Side-chain replacements in a nanobody directed at a bacterial zinc-finger protein

The target was a bacterial transcription factor zinc-finger domain-containing protein.

Target sequence: MNKRMKMCPACQQGYLYHSKPKYLHDEIILCDECDAVWLKGMNIFYGEYEKDFYSYVPFMESQGITSECIWEGDLFDHPYYEDENSNDMD

Starting nanobody, numbered sequentially along the chain: EVQLLESGGGLVQPGGSLRLSCAASGFIISRSNMSWVRQAPGKGPEWVSGIGGLSGYIYYADSVKGRFTISRDNSKNTLYLQMNSLRAEDTAVYYCARGLPRGPGYFFKYRGQGTLVTVSS

Folding the sequences together gives this model.
Amino acid sequence: MNKRMKMCPACQQGYLYHSKPKYLHDEIILCDECDAVWLKGMNIFYGEYEKDFYSYVPFMESQGITSECIWEGDLFDHPYYEDENSNDMD
Amino acid sequence: EVQLLESGGGLVQPGGSLRLSCAASGFIISRSNMSWVRQAPGKGPEWVSGIGGLSGYIYYADSVKGRFTISRDNSKNTLYLQMNSLRAEDTAVYYCARGLPRGPGYFFKYRGQGTLVTVSS
Repeated sequence: MNKRMKMCPACQQGYLYHSKPKYLHDEIILCDECDAVWLKGMNIFYGEYEKDFYSYVPFMESQGITSECIWEGDLFDHPYYEDENSNDMD
Repeated sequence: EVQLLESGGGLVQPGGSLRLSCAASGFIISRSNMSWVRQAPGKGPEWVSGIGGLSGYIYYADSVKGRFTISRDNSKNTLYLQMNSLRAEDTAVYYCARGLPRGPGYFFKYRGQGTLVTVSS
């Protein structure tokens, strides 16, 4: 059964990935196009900035990660698929 | 199809200015993180500046802060880099890039062919 990658609800031009930045403790969900960020447990939808989603660089800076360190790690570790909350959580 | 076409490079003396343009087609620039990346001869790519898609957050590498200004004109689907107080170390091919970098080498899935900036006496 083929799974569909989740299109980013914010920009509708990119796709979502499970992201593992090198210096961040937790994984995040990151759009490869518009830099929208959702934290684990958040509903994935286009809501209000800094309430329902974040932007990658300001978010990383808020976590104390700056300069080129922001870009290190597996930022696009693997795709976030449609229906992951129901079928794809392993 | 996605295209990114850089222009505005050239030869300029130290202290001079240039304005680079990146005409984008096949996508909506205001919905994308956009970056300028440069590569000097014999060096790896260096991220210069970016502007966040929906957030509009603007960020610069320390080496260019106060001298370079990134901007975009959404009605023309065009990204700009105003470069002032140019130095010899700014000599590089400058690329316009769409999306976020993939990996430590600043690889982008979408980038243009680049425009050469040479800062020399």

All structures described here were predicted, and each binding outcome was computed from the modelled interface rather than measured.

The first mutant, N33R+G99D+P101I, reduced predicted binding relative to the starting nanobody, which remained the baseline. In CDR1, Arg33 kept the main-chain hydrogen bond to target Glu33 and added a salt bridge to target Asp35. In CDR3, Ile101 reached target Phe76 as well as Trp71. These additions may have been outweighed by contacts lost elsewhere, or by placing the acidic Asp99 near target Asp32.

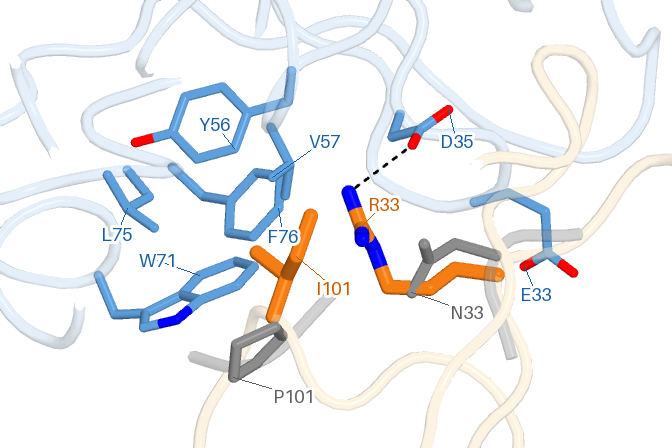
P101I and N33R near target Glu33, Asp35, Trp71 and Phe76, with old side chains in gray, new ones in orange and target residues in blue. Throughout, dashed lines are the polar contacts of just the one model drawn; some don't hold up in repeat predictions, and the text doesn't count them.

G52L+Y59D+R102F improved predicted binding and became the baseline. In CDR2, Gly52 had only grazed target Asp35, whereas leucine lay against target Asp35, Val57 and Trp71. Asp59 gave up the tyrosine's contacts with the latter two. In CDR3, Phe102 exchanged a salt bridge to target Asp32 and contact with Phe76 for packing against Trp71. The binder's Asn33 also gained hydrogen bonds to the target backbone, so both nonpolar and polar contacts may have contributed.

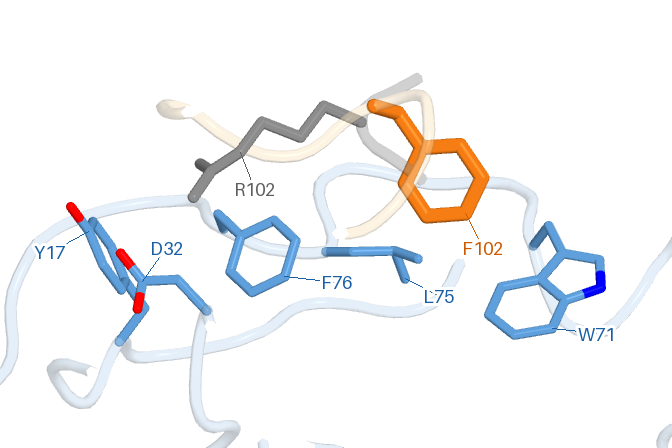
R102F beside target Asp32, Trp71, Leu75 and Phe76.

Predicted affinity fell sharply with R31Y+Y57L+F102I. Arg31 in CDR1 had rested on target Cys11 and hydrogen-bonded to its backbone, but tyrosine only brushed that loop. Leu57 shifted from target Val57 to Pro58, and Ile102 from target Trp71 to Phe76. Since the binder's Leu52 also left Trp71, the mutant appeared to loosen two parts of the interface at once.

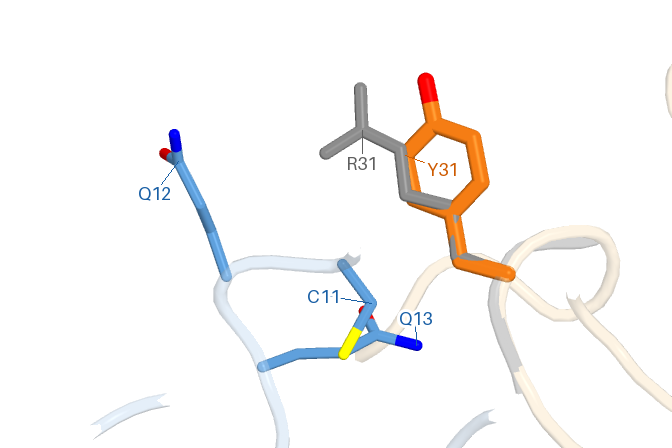
R31Y beside target Cys11, Gln12 and Gln13.

G56S+F102R+P104R gave a predicted loss. Restoring Arg102 recovered the salt bridge to target Asp32, but neither it nor Leu52 now lay against target Trp71. Binder positions 56 and 104 made no consistent contact before or after. This suggested that an aromatic ring at position 102 was worth more than the charge pair, although the replacement was not tested alone.

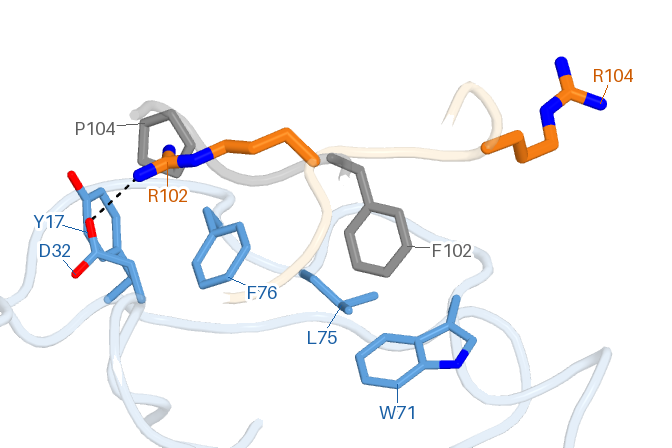
F102R and P104R with target Tyr17, Asp32, Trp71 and Phe76.

I28T+S32A+L54F was predicted to diminish binding. Phe54 in CDR2 kept the leucine's contacts and extended to target Ala10, Tyr49 and Phe53. In CDR1, however, Ala32 lacked the hydroxyl with which serine could bond to target Glu33, Thr28 lost the main-chain hydrogen bond to target Gln13, and Arg31 lost its bond to target Cys11. These polar losses probably outweighed the broader packing.

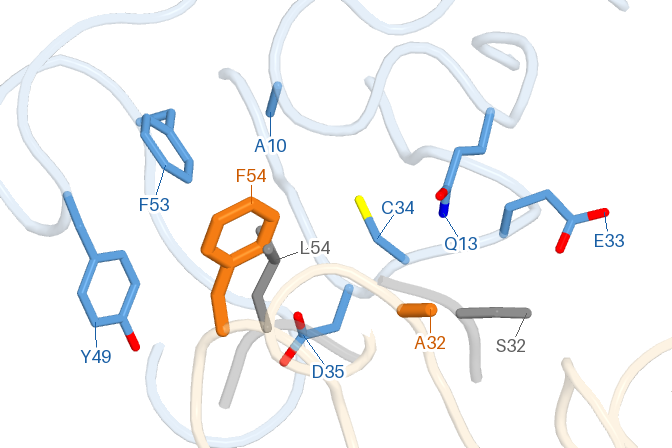
L54F and S32A among target Ala10, Gln13, Glu33, Tyr49 and Phe53.

With N33W+S55T+R98K, predicted binding was reduced. Trp33 reached target Val57 but could not reproduce the hydrogen bonds from the asparagine amide to the backbone of target Glu33 and Cys34. Thr55 touched target Tyr49 in place of the serine's hydrogen bonds to target Asp35. Lys98 in CDR3 preserved the salt bridge to target Glu33, making it the least likely cause.

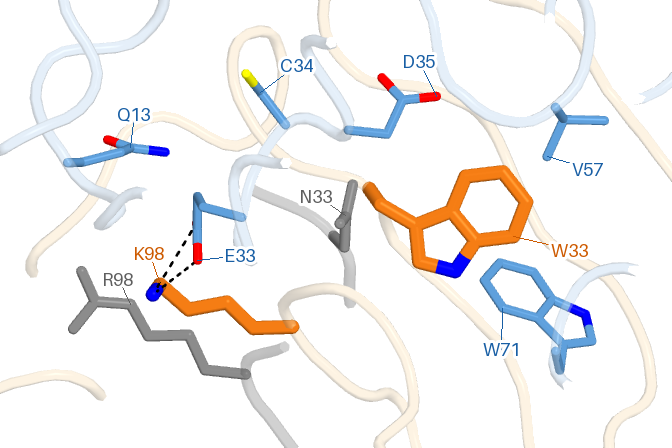
N33W and R98K near target Glu33, Cys34, Asp35 and Val57.

F27I+S32R+S55R produced a large predicted loss. The nanobody could not be placed reliably on the target, so its new contacts were unknown. In the baseline, Ser32 and Ser55 had hydrogen-bonded to target Glu33 and Asp35, respectively, while Phe27 made only glancing contact. Arginine may have been too long for the serine sites, despite carrying a complementary charge.

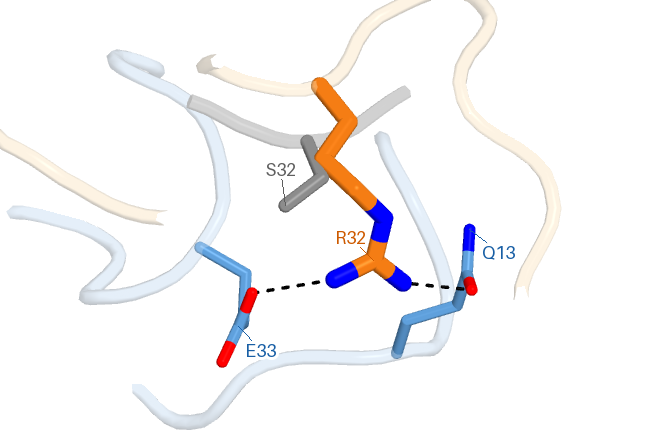
S32R with target Gln13 and Glu33.

Predicted affinity fell for N33Y+L52Y+F102V. Tyr33 retained only the main-chain hydrogen bond to target Glu33. Tyr52 still met target Asp35 and Val57 but not Trp71, and the short Val102 had no stable contact. The binder's Leu54 and Ser55 also lost their hydrogen bonds to target Asp35, as might happen if the two tyrosines had crowded CDR2 out of position.

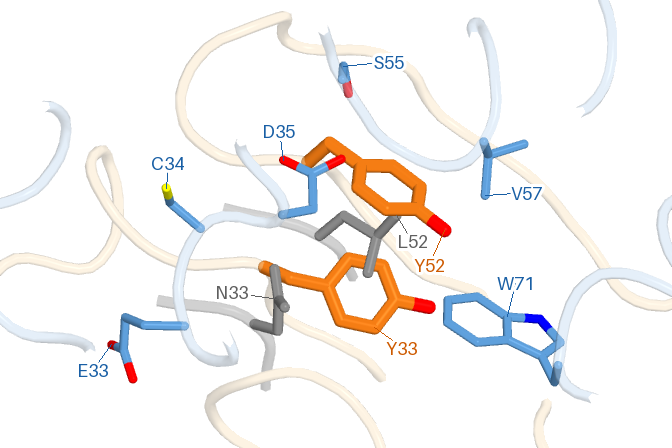
L52Y and N33Y near target Glu33, Asp35, Val57 and Trp71.

I28L+N33R+L52Y also reduced predicted binding. Leu28 preserved the main-chain bond to target Gln13, but Arg33 traded the asparagine's side-chain hydrogen bonds for contact with target Trp71. Tyr52 lay against target Val57 and Pro58, away from Asp35, and the CDR2 backbone again lost its bonds to that aspartate. Bulky residues at binder positions 33 and 52 together seemed hard to accommodate.

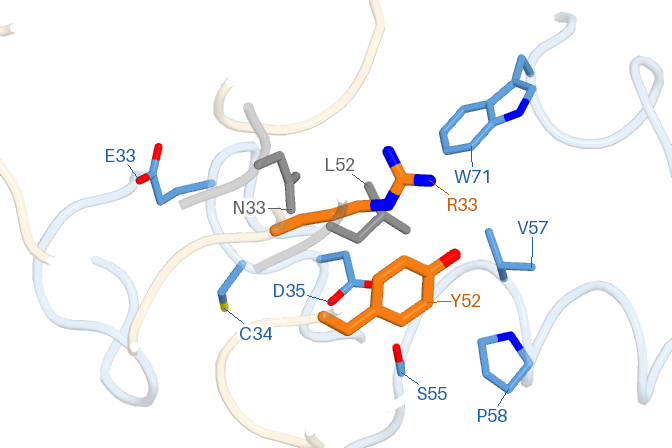
N33R and L52Y near target Asp35, Val57, Pro58 and Trp71.

The mutant I28T+N33T+L54F showed a predicted loss. Thr28 kept the bond to target Gln13 this time, while Thr33 bonded to the backbone of target Glu33 but no longer to Cys34. Phe54 reached target Tyr46 and Phe53, yet both it and the binder's Ser55 lost their main-chain bonds to target Asp35. Even a small polar residue thus appeared an incomplete substitute for Asn33.

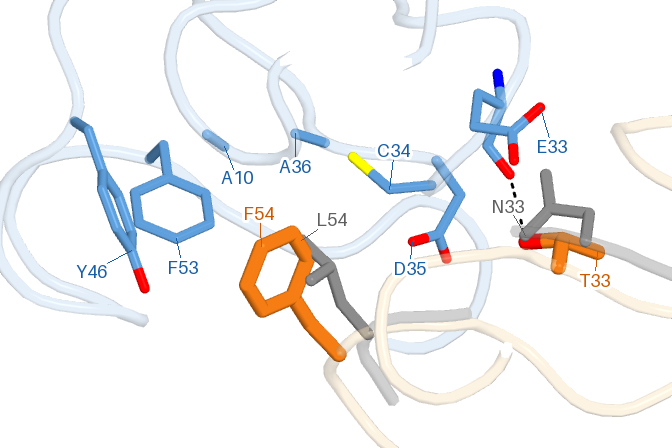
L54F and N33T among target Glu33, Cys34, Asp35, Tyr46 and Phe53.

I28F+R31G+S32F was predicted to diminish binding greatly. Each of the original CDR1 residues had made a hydrogen bond, to target Gln13, Cys11 and Glu33, respectively, and none of these survived. Phe28 found no lasting partner, and Gly31 had no side chain to offer. Phe32 lay against target Gln13 and Glu33, but a nonpolar ring presumably suited these polar residues poorly. A new salt bridge from binder Lys109 to target Glu33 did not compensate.

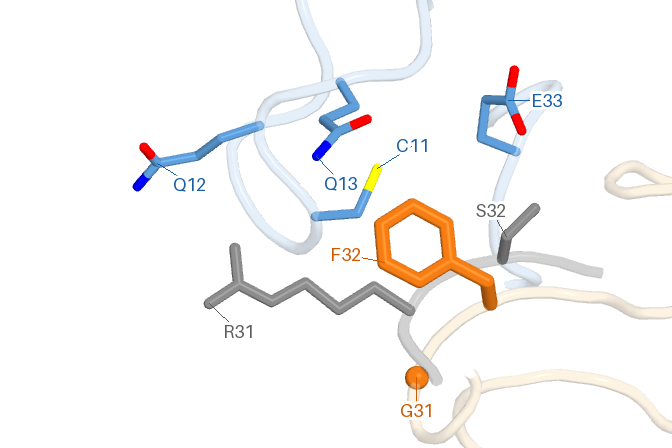
R31G and S32F beside target Cys11, Gln12, Gln13 and Glu33.

S32A+L52G+L100F likewise brought a large predicted loss. In CDR3, Phe100 added target Leu30, Asp32 and Tyr56 to the leucine's contacts with Trp71 and Phe76. However, the return to Gly52 removed the packing against target Asp35, Val57 and Trp71, and Ala32 lost the hydrogen bond to target Glu33. The two truncations offered the more plausible explanation.

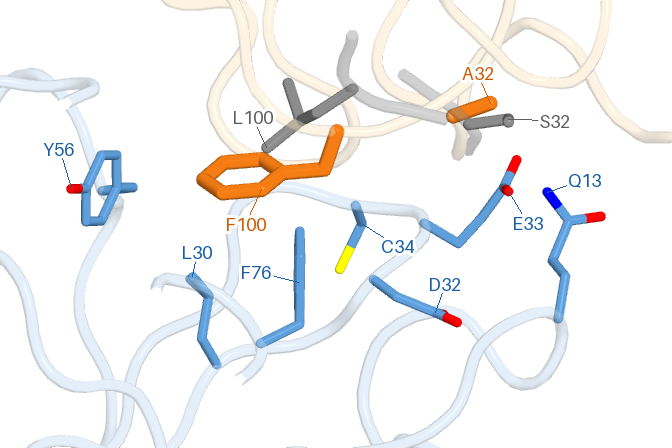
L100F and S32A with target Leu30, Asp32, Glu33, Tyr56 and Phe76.

Predicted affinity rose with I29F+L54F+L100F, which became the baseline. Phe54 added target Ala10, Tyr49 and Phe53 while keeping its main-chain bond to Asp35. Phe100 spread onto target Leu30, Asp32, Asp35 and Tyr56 and formed a main-chain bond with Asp32. Phe29, like the isoleucine before it, had no regular contact. The binder's Arg31 switched its hydrogen bonding to target Tyr46 and the Ala10 backbone. Both contacting rings thus found aromatic neighbours, and the earlier losses involving L54F or L100F may have reflected the accompanying replacements.

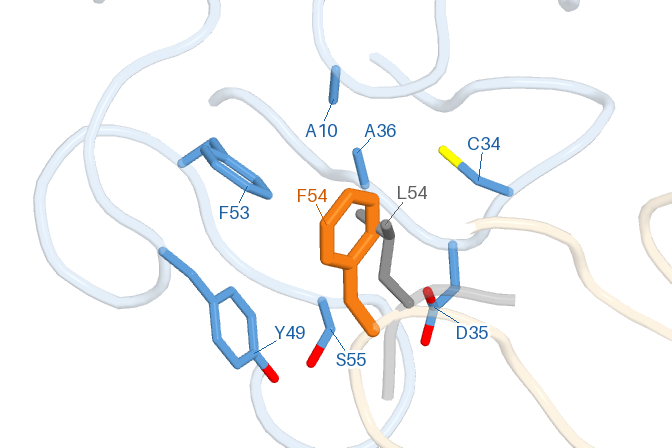
L54F among target Ala10, Cys34, Ala36, Tyr49 and Phe53.

N33Y+F54M+P104V strongly reduced predicted binding against this baseline. Tyr33 lost the amide's hydrogen bonds to the backbone of target Cys34 and Asp35. The flexible Met54 touched target Tyr46 but left Tyr49 and Phe53, which a flat ring probably matched better. Val104 gave up the contacts that proline had by then made with target Tyr17, Asp32 and Phe76.

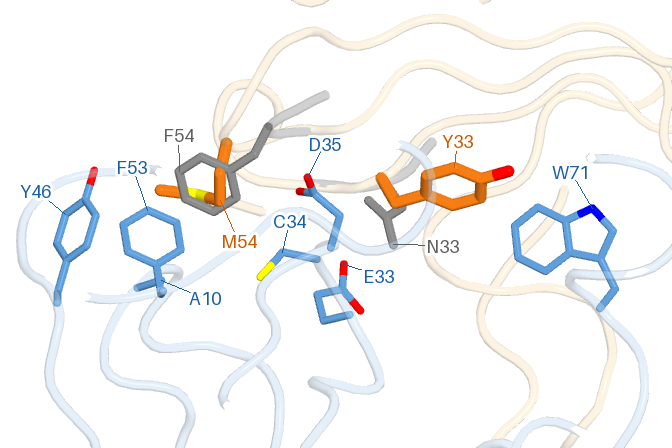
F54M and N33Y near target Ala10, Cys34, Asp35, Tyr46 and Phe53.

For S32Q+F54Y+F100N, the result was a predicted loss. Gln32 added hydrogen bonds to target Glu33, and Tyr54 added one to the backbone of target Ala10 while keeping most of the ring's contacts. Asn100 held the main-chain bond to target Asp32, but its packing shrank to Phe76 alone. The extra hydrogen bonds apparently could not repay the lost nonpolar contact.

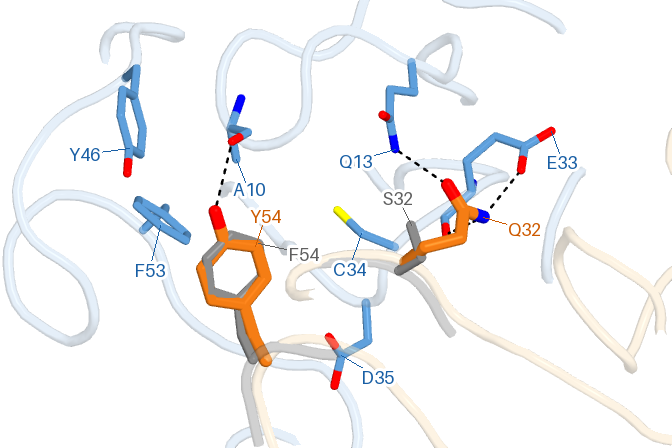
F54Y and S32Q with target Ala10, Gln13, Glu33 and Phe53.

S32Q+R98N+F100Y left predicted binding essentially unchanged, and the baseline was retained. Gln32 lay against target Cys11 and Glu33 instead of bonding to Gln13. Asn98 replaced the salt bridge to target Glu33 with a hydrogen bond to Gln13, so that charge pair seemed dispensable here. Tyr100 covered less than phenylalanine but still met target Trp71 and Phe76, perhaps explaining why this mutant fared better than the one carrying Asn100.

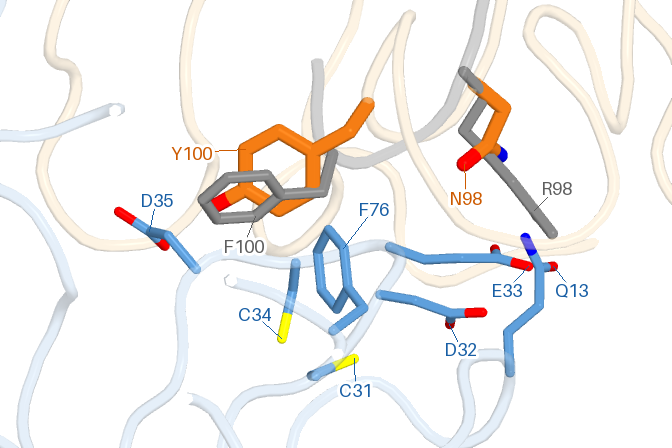
F100Y and R98N near target Gln13, Asp32, Glu33 and Phe76.

R31L+S32T+S55F was predicted to diminish binding. Thr32 conserved the hydrogen bond to target Gln13, but the other replacements removed polar groups that had been in use. Leu31 still touched target Cys11 without bonding to Ala10 or Tyr46, and Phe55 rested on target Tyr49 at the expense of the bonds to Asp35. Hydrogen bonding seemed more valuable than hydrophobic surface at these two positions.

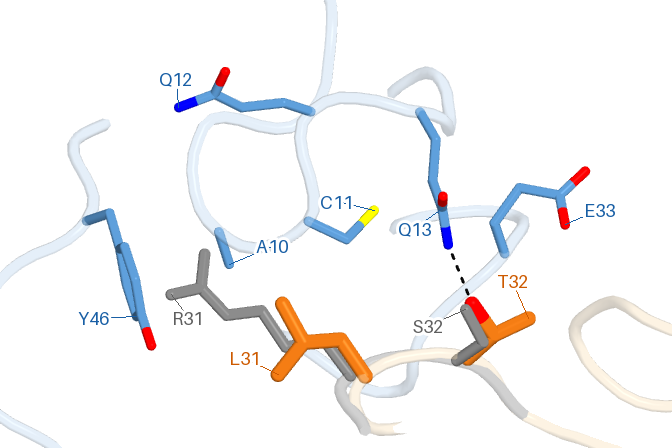
R31L and S32T beside target Ala10, Cys11, Gln13 and Tyr46.

P104R+Y106L+F107N gave a predicted gain and was carried forward as the baseline. Arg104 kept only target Phe76 among the proline's partners, and binder positions 106 and 107 had no persistent contact before or after, so the direct contacts did not explain the gain. Elsewhere, Phe102 took over target Leu30 from Phe100, while Phe27 and Ile28 settled against target Gln13 and Gln12. A change in CDR3 shape, or added positive charge near an acidic target, may have helped.

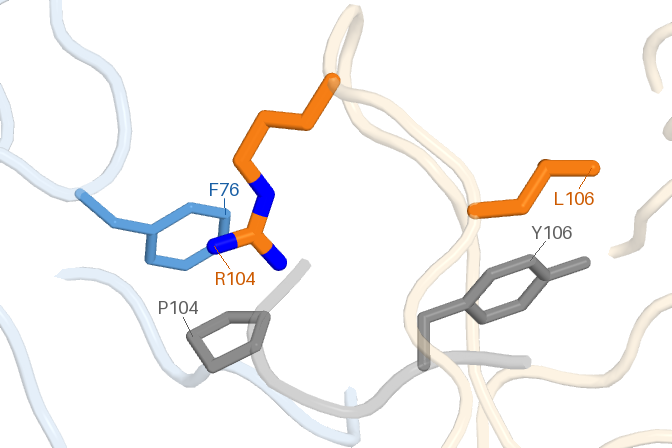
P104R and Y106L with target Phe76, the old binder superimposed on the new pose.

With L52H+F54Y+F102L, predicted affinity fell steeply. His52 touched target Asp35 as leucine had. Tyr54 gained a hydrogen bond to the backbone of target Ala10 but lost the bond to Asp35 and contact with Ala36 and Tyr46. Leu102 kept target Trp71 and Phe76 and added Asp35, but no longer reached Leu30, Tyr56 or Leu75. These modest chemical changes probably impaired the fit at both aromatic patches.

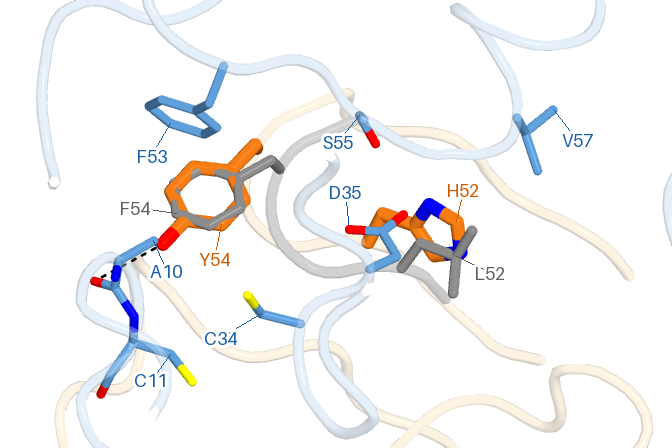
F54Y and L52H near target Ala10, Cys34, Asp35 and Phe53.

The best design overall therefore combined G52L+Y59D+R102F, I29F+L54F+L100F and P104R+Y106L+F107N. Its predicted binding was greatly improved over that of the starting nanobody, and its interface was modelled with confidence.

Final sequence: EVQLLESGGGLVQPGGSLRLSCAASGFIFSRSNMSWVRQAPGKGPEWVSGILGFSGYIDYADSVKGRFTISRDNSKNTLYLQMNSLRAEDTAVYYCARGFPFGRGLNFKYRGQGTLVTVSS

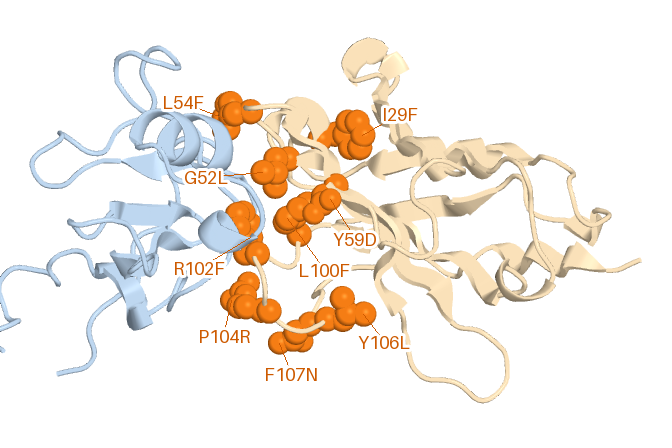
The whole final complex, with the target in pale blue, the binder in pale orange and side chains that differ from the start as orange spheres.

Taken together, the predictions favored a binder that covered two aromatic patches on the target while hydrogen-bonding to its loops. Binder Phe54 occupied the patch formed by target Ala10, Tyr46, Tyr49 and Phe53. Binder Phe102 covered target Leu30, Tyr56, Trp71, Leu75 and Phe76, supported by a ring at position 100, where tyrosine also appeared tolerable. Leucine was the preferred residue at binder position 52, next to target Asp35. The polar contacts called for a long donor at binder position 31, arginine, to reach target Ala10 and Tyr46, and for compact residues elsewhere: Ser32 for target Gln13, Asn33 for the target backbone from Glu33 to Asp35, and Ser55 for target Asp35.

The predictions disfavored every mutant that replaced the binder's Arg31, Asn33 or Ser55, or its Leu52, Phe54 or Phe102 once these were in place. They also argued against putting arginine or aromatic rings in the small polar sites, and against trading aromatic packing for a salt bridge merely because the target was acidic. Because replacements were always made in groups, these preferences remained inferences, and a residue present in one predicted loss could still belong in a better combination.